The target was acyl-ACP thioesterase.

Target sequence: MGLTYQMKMKIPFDMADMNGHIKLPDVILLSLQVSGMQSIELGVSDKDMLEQYNLVWIITDYDIDVTRLPRFAEEITIETEALTYNRLFCYRRFTIFDEAGEAIIQMMATFVLMDRDSRKVRAVDPEIVAPYQSDFSKKLLRGPKYPDLENPVSKDYHVRFYDLDMNGHVNNSKYLDWIFEVMGADFLTKHIPKKVHLKYVKEVRPGGMIASSYDLEGLQSNHRISSDGEVNAQALVTWQEFNQES

Starting minibinder sequence: RRRIHLRFDDDGVAELDDDYNDDDLAVVLFFFLFDDDDEFTFEYDDDDDDDLLSLLSFFYKYFFFF

Predicted structure:
């Protein structure tokens, strides 16, 4: 069982969508800031990892469960914990609590460790993760299967300058923006995500176009982000209906 | 000669061998990204294996998110 770390915050106006809910991509951004603050306090920030080991953490997968989305001005608590690691993956949990202490969102993020210069995978040695007190386990957790799309709907989107981070790479949260946007406003005003599986495959190059594609059967959609003829990310989303009266 | 074998049970859990080196781990990650089968086997010669070099070169060219 790893060290827990928590931060409280209120949902600002600019993170709320037209339903008055926080945008799920912004939940990811806020959650990563919380884990970033834990790492800073433990002396193993991204900067420390780079300076001490020449290593960077890379996210490969998200597994997200949503009971409900926080609303504008709602106070939430984001908790994070580095649960377990094996020699390849680190598994980190995020839990979002409402003011009553109920868990309303839970996310599992999967990380790999890479050498910054060679870009090669590096084994997760116990000394690297010791500050987090995460538990070693040989278990590898496989995500769902991502089927080929059948009769997909697709839209193209420009990769904008503001989509890029400090390293010139598309921000990981932007992929989910593209995944949700293609569903259209009529759908998104009546549904929120219930379950999201997201797998990052290949980074998107700056300055180009991506295709966001999906098929939908009932309340489940399968998604693909592609560019230059190759798949960049895959997702499965289970949707739930919500009552706008709230 | 090195052999990588993974088999996921019905709960989606497999066990990662303690003996895997960094190249073995890169092959496992490639499998996670590009192959969704419940069982995976890959063999290579760590002395001189063009197939491993081709696989890892392709993989490392395309996989970055930081």
């Amino acid at each position: 069982m790893g060290l827990t770390y928590q931060m409280k915050m209120k949902i600002p106006f600019d993170m709320a969508d037209m339903n008055g809910h926080i945008k799920l991509p912004d939940v990811i951004l806020l959650s990563l800031q919380v884990s970033g603050m834990q790492s800073i306090e433990l002396g193993v920030s991204d900067k420390d990892m780079l300076e001490q080991y020449n290593l960077v953490w890379i996210i490969t997968d998200y597994d997200i469960d949503v009971t409900r989305l926080p609303r504008f001005a709602e106070e939430i608590t984001i908790e994070t914990e580095a649960l377990t690691y094996n020699r390849l993956f680190c598994y980190r949990r995020f839990t979002i609590f409402d003011e009553a202490g109920e868990a309303i969102i839970q996310m599992m993020a999967t990380f790999v460790l890479m050498d910054r210069d060679s870009r090669k995978v590096r084994a997760v040695d116990p000394e690297i993760v010791a500050p987090y007190q995460s538990d070693f386990s040989k278990k590898l957790l496989r995500g769902p299967k991502y089927p080929d799309l059948e009769n997909p709907v697709s839209k193209d989107y420009h990769v904008r300058f503001y989509d890029l981070d400090m390293n010139g790479h598309v921000n990981n949260s932007k992929y989910l923006d593209w995944i949700f946007e293609v569903m259209g406003a009529d759908f998104l005003t009546k549904h929120i995500p219930k379950k999201v599986h997201l797998k990052y495959v290949k980074e998107v190059r700056p300055g180009g176009m991506i295709a966001s594609s999906y098929d939908l059967e009932g309340l489940q959609s399968n998604h693909r982000i592609s560019s230059d003829g190759e798949v960049n990310a895959q997702a499965l989303v289970t949707w739930q209906e919500f009552n706008q009266e709230s | 000669r090195r052999r990588i074998h993974l088999r996921f049970d019905d709960d989606g859990v497999a066990e990662l061998d303690d003996d895997y080196n960094d190249d073995d781990l890169a092959v496992v990650l490639f499998f996670f990204l590009f192959d969704d089968d419940d069982e995976f086997t890959f063999e290579y010669d760590d002395d001189d294996d063009d197939d491993l070099l081709s696989l890892l070169s392709f993989f490392y060219k395309y996989f970055f998110f930081f």

Nothing here was measured experimentally; all structures and binding effects were computational predictions.

## Trial 1: Positions 12 and 36

The first trial was Gly12Ala + Asp36Thr. Both original residues made backbone hydrogen bonds to the target's Arg142, and Asp36 also rested against its Lys145.

The variant was predicted to be a far worse binder, and it could not be placed reliably on the target. Alanine may have strained a backbone shape that glycine allowed, though neither mutation was tested alone.

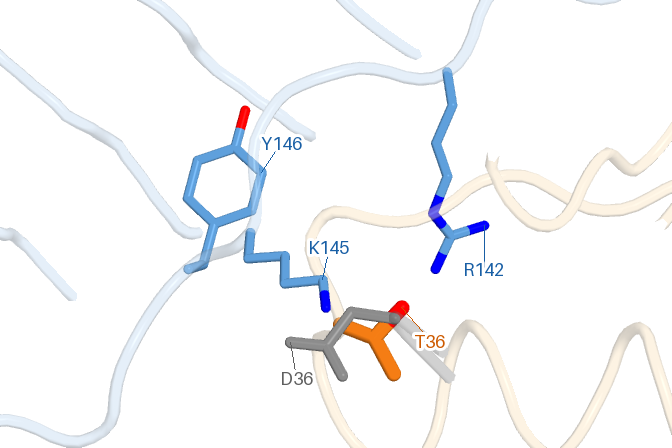
Asp36Thr overlaid on the earlier pose, with the old side chain in gray, the new one in orange, and target Arg142, Lys145 and Tyr146 in blue. Here and below, any dashes link polar atoms that lie close in one sampled model; a bond that most other predictions lack is treated as absent in the text.

## Trial 2: Proline in the first helix

Next came Val28Pro + Leu33Lys + Asp36His + Phe63Leu. In that order, the old residues touched target Leu88, Lys199, the Arg142/Lys145 pair and Met114.

In the prediction, this binder greatly underperformed the working design, which was still the starting sequence. No trustworthy pose emerged. Proline was a plausible culprit, since it interrupts a helix's hydrogen bonding.

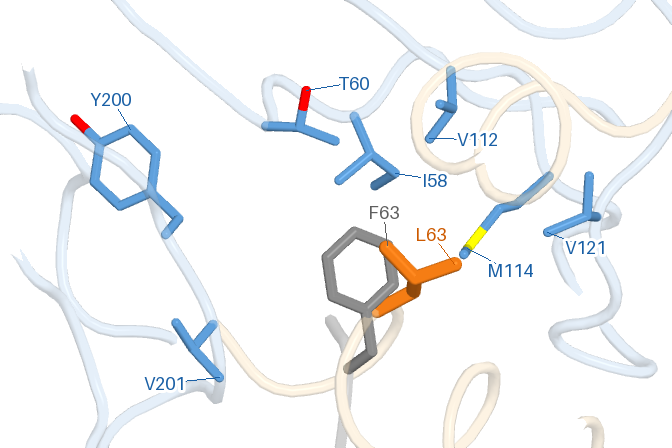
Phe63Leu overlaid on the earlier pose, near target Thr60, Met114 and Val201.

## Trial 3: Three aromatics and a valine

This trial combined Tyr20Asp + Val27Ile + Phe32Ala + Tyr62His. Tyr20's backbone bonded to target Arg87, Phe32 lay against target Phe89 and Leu140, and Tyr62 met target Lys202 and Glu230. Val27 had no lasting contact.

The model indicated severely impaired binding and left the pose uncertain. Shrinking Phe32 may have uncovered a hydrophobic patch.

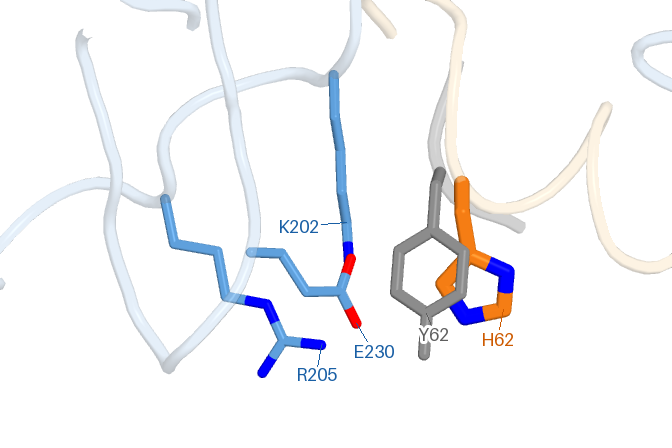
Tyr62His with target Lys202, Arg205 and Glu230.

## Trial 4: Strand, loop and both helices

The mutations were Leu6Ala + Leu29Ile + Asp35Arg + Phe59Gln. Leu6 touched target Leu140, while Leu29 nestled among target Leu88, Phe89 and Val112. Asp35's backbone bonded to target Arg142, and Phe59 grazed target Met114 and Val121.

The variant was expected to bind much more weakly than the working design. With no dependable pose, lost hydrophobic packing and repulsion between arginines were only possible explanations.

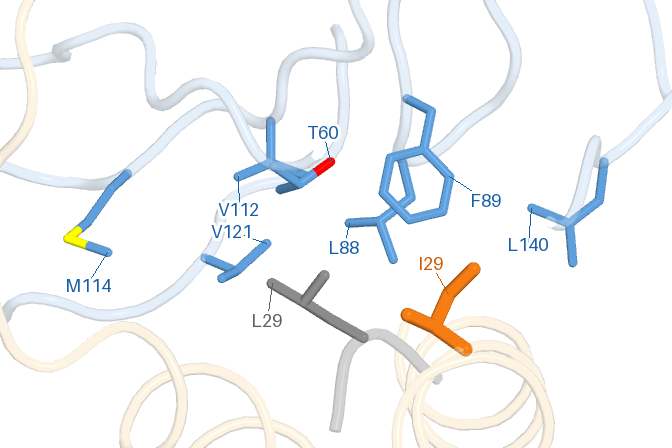
Leu29Ile among target Leu88, Phe89 and Val112.

## Trial 5: Both ends of the chain

Phe8His + Val13Glu + Asp18Gly + Phe66Thr followed. From the binder's strands, Phe8 touched target Leu140 and Arg142, and Val13 met target Lys139. Asp18 formed a salt bridge with target Lys138, while Phe66 contacted target Val56, Ile58 and His169.

The computed verdict was strongly detrimental, with no convincing placement. Several separate footholds had probably been weakened at once.

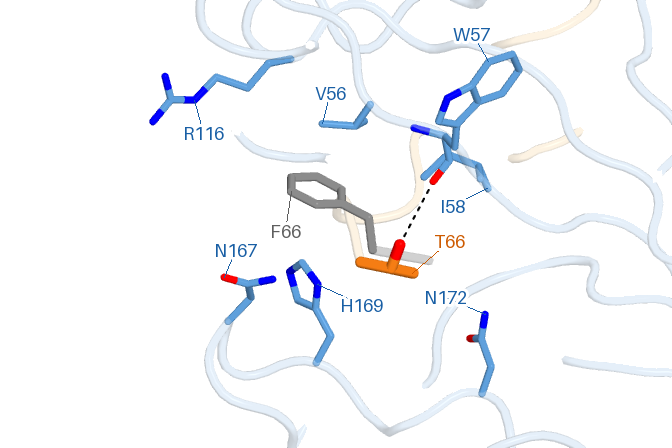
Phe66Thr beside target Val56, Ile58 and His169.

## Trial 6: The first helix and tail

In Ala26Tyr + Leu33His + Phe34Glu + Phe64Glu, the first three positions sat on the first helix, contacting target Val121, Lys199 and Val201, respectively. Phe64, in the tail, touched target Arg119 and Glu203.

Following these mutations, the target was predicted to be bound far worse than by the working design. Tyr26 and His33 kept their partners, but Glu34 lost steady contact and Glu64 only brushed target Trp57. The pose shifted, costing the binder's Phe8 and Tyr60 some packing. Charged glutamates were probably poor substitutes for the nonpolar rings.

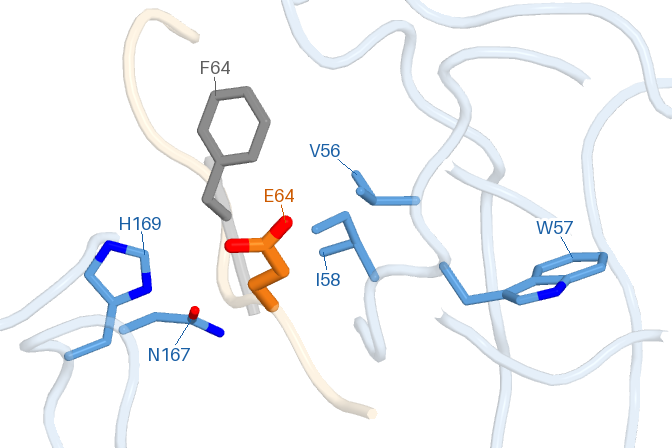
Phe64Glu near target Trp57 and Ile58, with the old binder overlaid on the new pose.

## Trial 7: Helix, loop and tail

Next was Leu25Lys + Asp36Glu + Phe63Leu + Phe65Trp. Leu25 sat among target Arg87, Leu88 and Ala123, and Asp36 met target Arg142 and Lys145. Phe63 and Phe65 touched target Met114 and Ile58, respectively.

This was a much poorer binder by prediction, and its pose was unresolved. Lysine may have been unwelcome at a partly hydrophobic site beside an arginine.

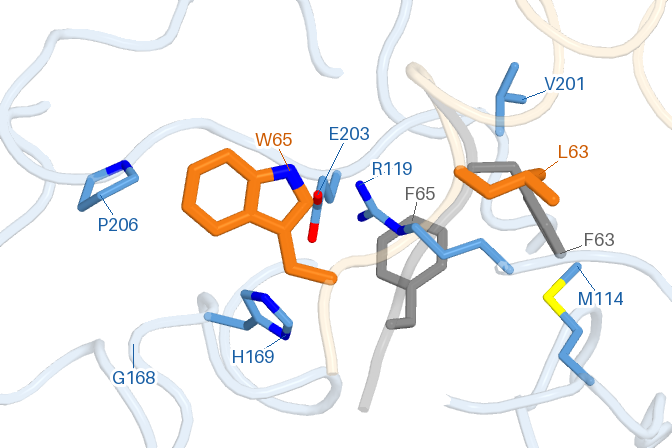
Phe65Trp + Phe63Leu overlaid on the earlier pose, near target Met114, Arg119 and His169.

## Trial 8: Positions 13 and 29

Val13Pro + Leu29Phe changed the strand residue beside target Lys139 and the helix residue facing target Leu88, Phe89 and Val112.

The modelled binder fell far short of the working design and had no credible pose. Proline could have distorted the strand, or phenylalanine could have overfilled the leucine's space.

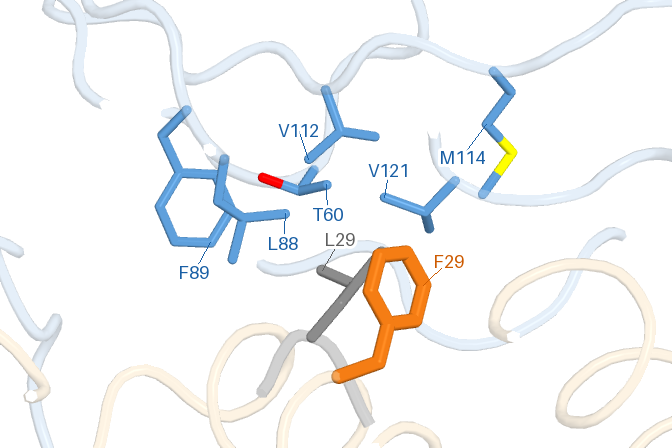
Leu29Phe overlaid on the earlier pose, among target Leu88, Phe89 and Val112.

## Trial 9: Positions 18 and 32

Asp18Glu + Phe32Ile lengthened the acid paired with target Lys138 and replaced the ring lying against target Phe89 and Leu140.

The model indicated improved binding, and this variant became the working design. Glu18 kept the salt bridge, reached target Phe136 and made a backbone hydrogen bond to target Arg87. Ile32 retained the ring's partners, while the binder's Tyr60 gained packing against target Val121. Glutamate's reach or isoleucine's fit could have been responsible.

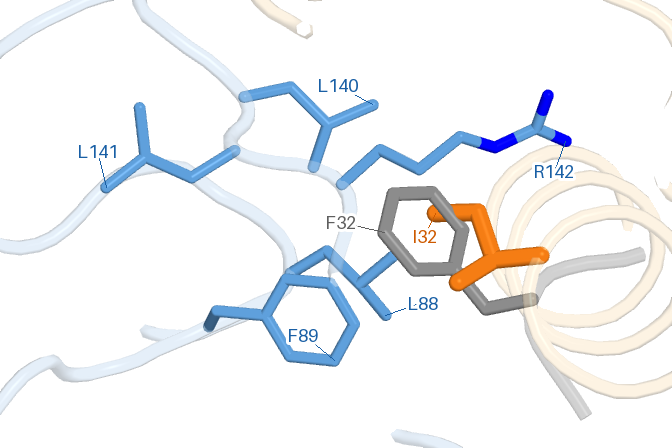
Phe32Ile with target Leu88, Phe89 and Leu140.

## Trial 10: Positions 36 and 64

Then came Asp36Tyr + Phe64Val. In the new working design, Asp36's backbone bonded to target Arg142 and Lys145, while Phe64 only skimmed target Met114 and Val201 through Glu203.

The variant was expected to bind about as tightly as the working design and was not kept. Val64 paired backbones with target Val201 and leaned on target Lys202 and Glu203. Tyr36 touched target Lys145 but lost the hydrogen bonds, so gains and losses may have cancelled.

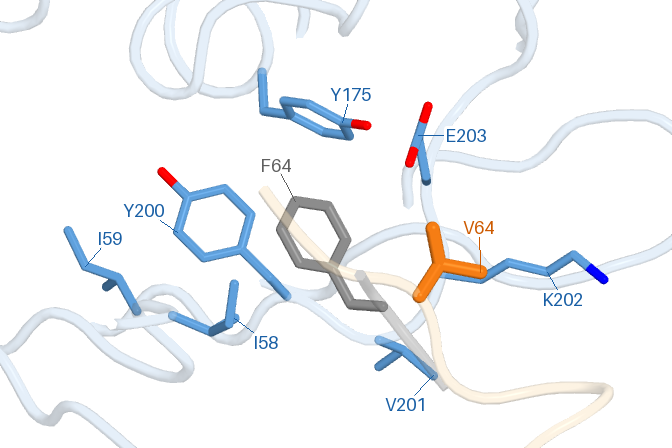
Phe64Val alongside target Val201, Lys202 and Glu203.

## Trial 11: Around the second strand

This trial made Ala14Ile + Glu15Asn + Leu16Glu + Phe64Asn. Ala14 and Leu16 paired backbones with target Leu140 and Lys138, respectively, and Glu15 touched that lysine. Leu16 also tucked among target Asn86, Arg87, Leu88 and Leu140. Phe64 made only glancing contacts.

The combination was computed to be highly detrimental, leaving no reliable pose. Putting a charge between the target's leucines was one likely cost.

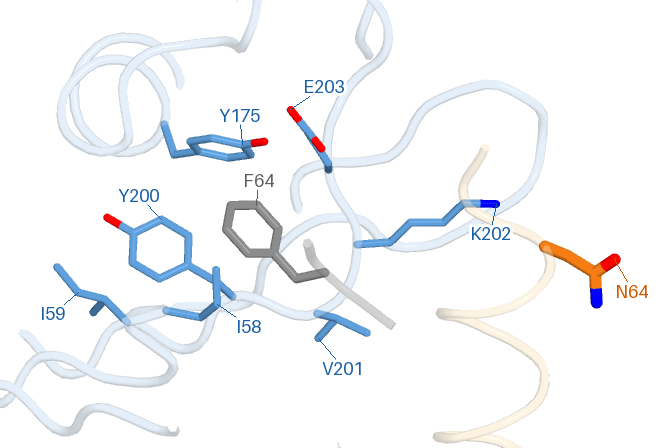
Phe64Asn overlaid on the earlier pose, near target Val201, Lys202 and Glu203.

## Trial 12: Changes in size

The next set was Val13Phe + Leu25Val + Asp36Glu + Tyr62Ser. Val13 touched target Lys139 and Leu141, and Leu25 met target Arg87, Leu88 and Ala123. Asp36 engaged target Arg142 and Lys145, and Tyr62 rested on target Glu230.

After these mutations, the target was predicted to be bound worse than by the working design. Phe13 and Val25 kept their neighbours, and Ser62 paired backbones with target Glu203. However, Glu36 retained only its bond to target Lys145, and the binder's Ala26 lost target Val121. Those losses may have outweighed the gain.

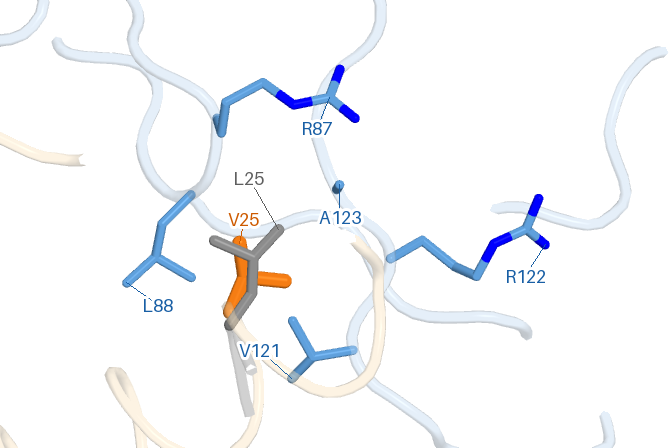
Leu25Val among target Arg87, Leu88 and Ala123.

## Trial 13: Two leucines

Leu16Ala + Leu29Lys replaced two residues that both touched target Leu88, one from a loop and one from the first helix.

The prediction was a far weaker binder with no settled placement. Trimming one leucine and putting a charge in place of the other probably disrupted their shared hydrophobic patch.

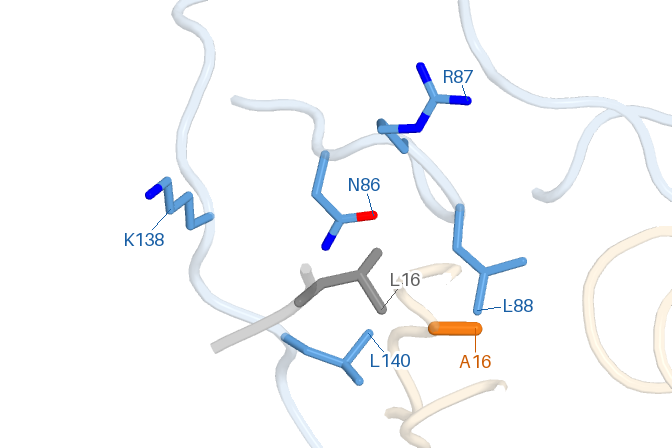
Leu16Ala overlaid on the earlier pose, near target Asn86, Leu88 and Leu140.

## Trial 14: Positions 16 and 61

Leu16Arg + Lys61Ser altered the leucine lodged by target Arg87, Leu88 and Leu140, along with a lysine that scarcely reached target Lys202.

This binder was predicted to trail the working design by a wide margin, and its pose was uncertain. Like glutamate and alanine before it, arginine probably could not reproduce Leu16's nonpolar fit.

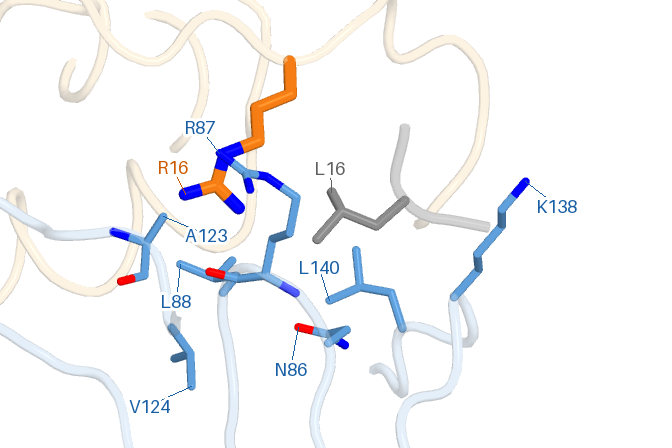
Leu16Arg overlaid on the earlier pose, near target Arg87, Leu88 and Lys138.

## Trial 15: Position 35 and the tail

Next came Asp35Gly + Tyr62Lys + Phe64Leu + Phe65Leu. Asp35 now had no stable contact, and Phe64 only faint ones. Tyr62 touched target Glu230, and Phe65 touched target Glu203.

The model pointed to improved binding, making this the working design. Gly35's backbone bonded to target Arg142, while Lys62 made little contact. Leu64 paired backbones with target Val201 and Glu203, and Leu65 settled against target Ile58, Tyr200, Val201 and Lys202. The binder's Lys61 and Phe66 also gained backbone hydrogen bonds. The smaller leucines may have let the tail lie closer, though no single mutation could be credited.

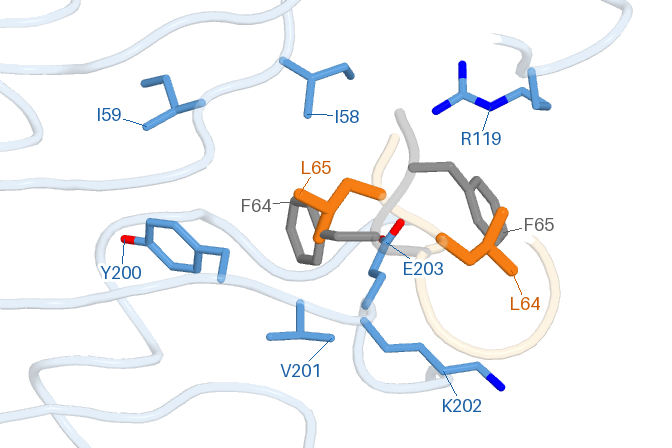
Phe65Leu + Phe64Leu with target Ile58 and Tyr200 through Glu203.

## Trial 16: Positions 13 and 54

Val13Glu + Ser54Ala changed the strand residue touching target Lys139 and Leu141, plus a second-helix serine with no regular partner.

The variant was expected to bind about as well as the working design and was not adopted. Glu13 kept its packing and added a salt bridge to target Lys139, but the binder's Leu65 lost target Tyr200 and Val201. The bridge may have been worth little, or been offset by the looser tail.

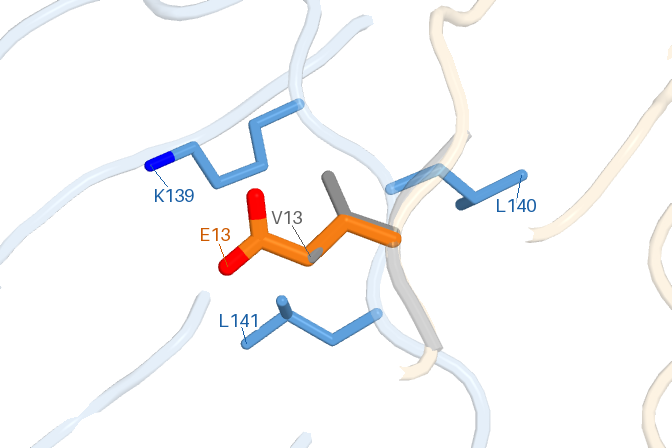
Val13Glu beside target Lys139, Leu140 and Leu141.

## What the target wanted

The best predicted design came from trial 15 and carried Asp18Glu + Phe32Ile + Asp35Gly + Tyr62Lys + Phe64Leu + Phe65Leu.

Final sequence: RRRIHLRFDDDGVAELDEDYNDDDLAVVLFFILFGDDDEFTFEYDDDDDDDLLSLLSFFYKKFLLF

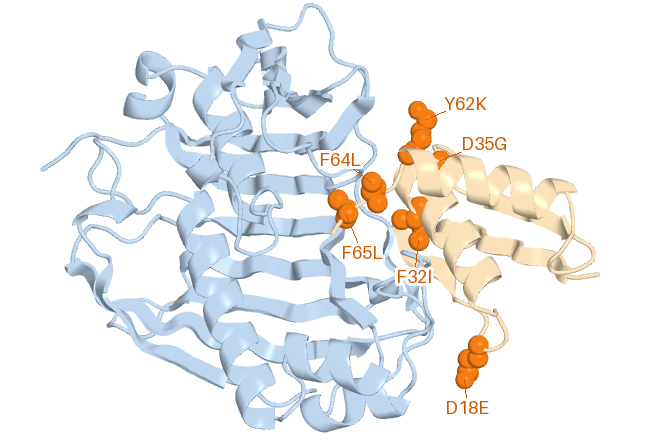
The final complex, with the target in pale blue, the binder in pale orange and side chains that differed from the start as orange spheres.

Because mutations always came in groups, preferences at single positions remained inferences. The predictions favored hydrophobic cover over target Leu88, Phe89 and Leu140. The binder supplied it with leucines at 16, 25 and 29 and a sizeable nonpolar residue at 32, supported by Leu6, Phe8 and Val28.

Around that patch, they favored backbone pairing from binder Gly12, Ala14 and Leu16, with acids at 18, 22 and 38 meeting target Lys138, Arg122 and the Arg142/Lys145 pair. In the tail, the preferred design had leucines at 64 and 65 lying along target Tyr200 through Glu203.

The predictions argued against prolines in the contacting strand or helix, charges at binder positions 16, 25, 29 or 34, alanine at 16 or 32, and polar side chains at 64.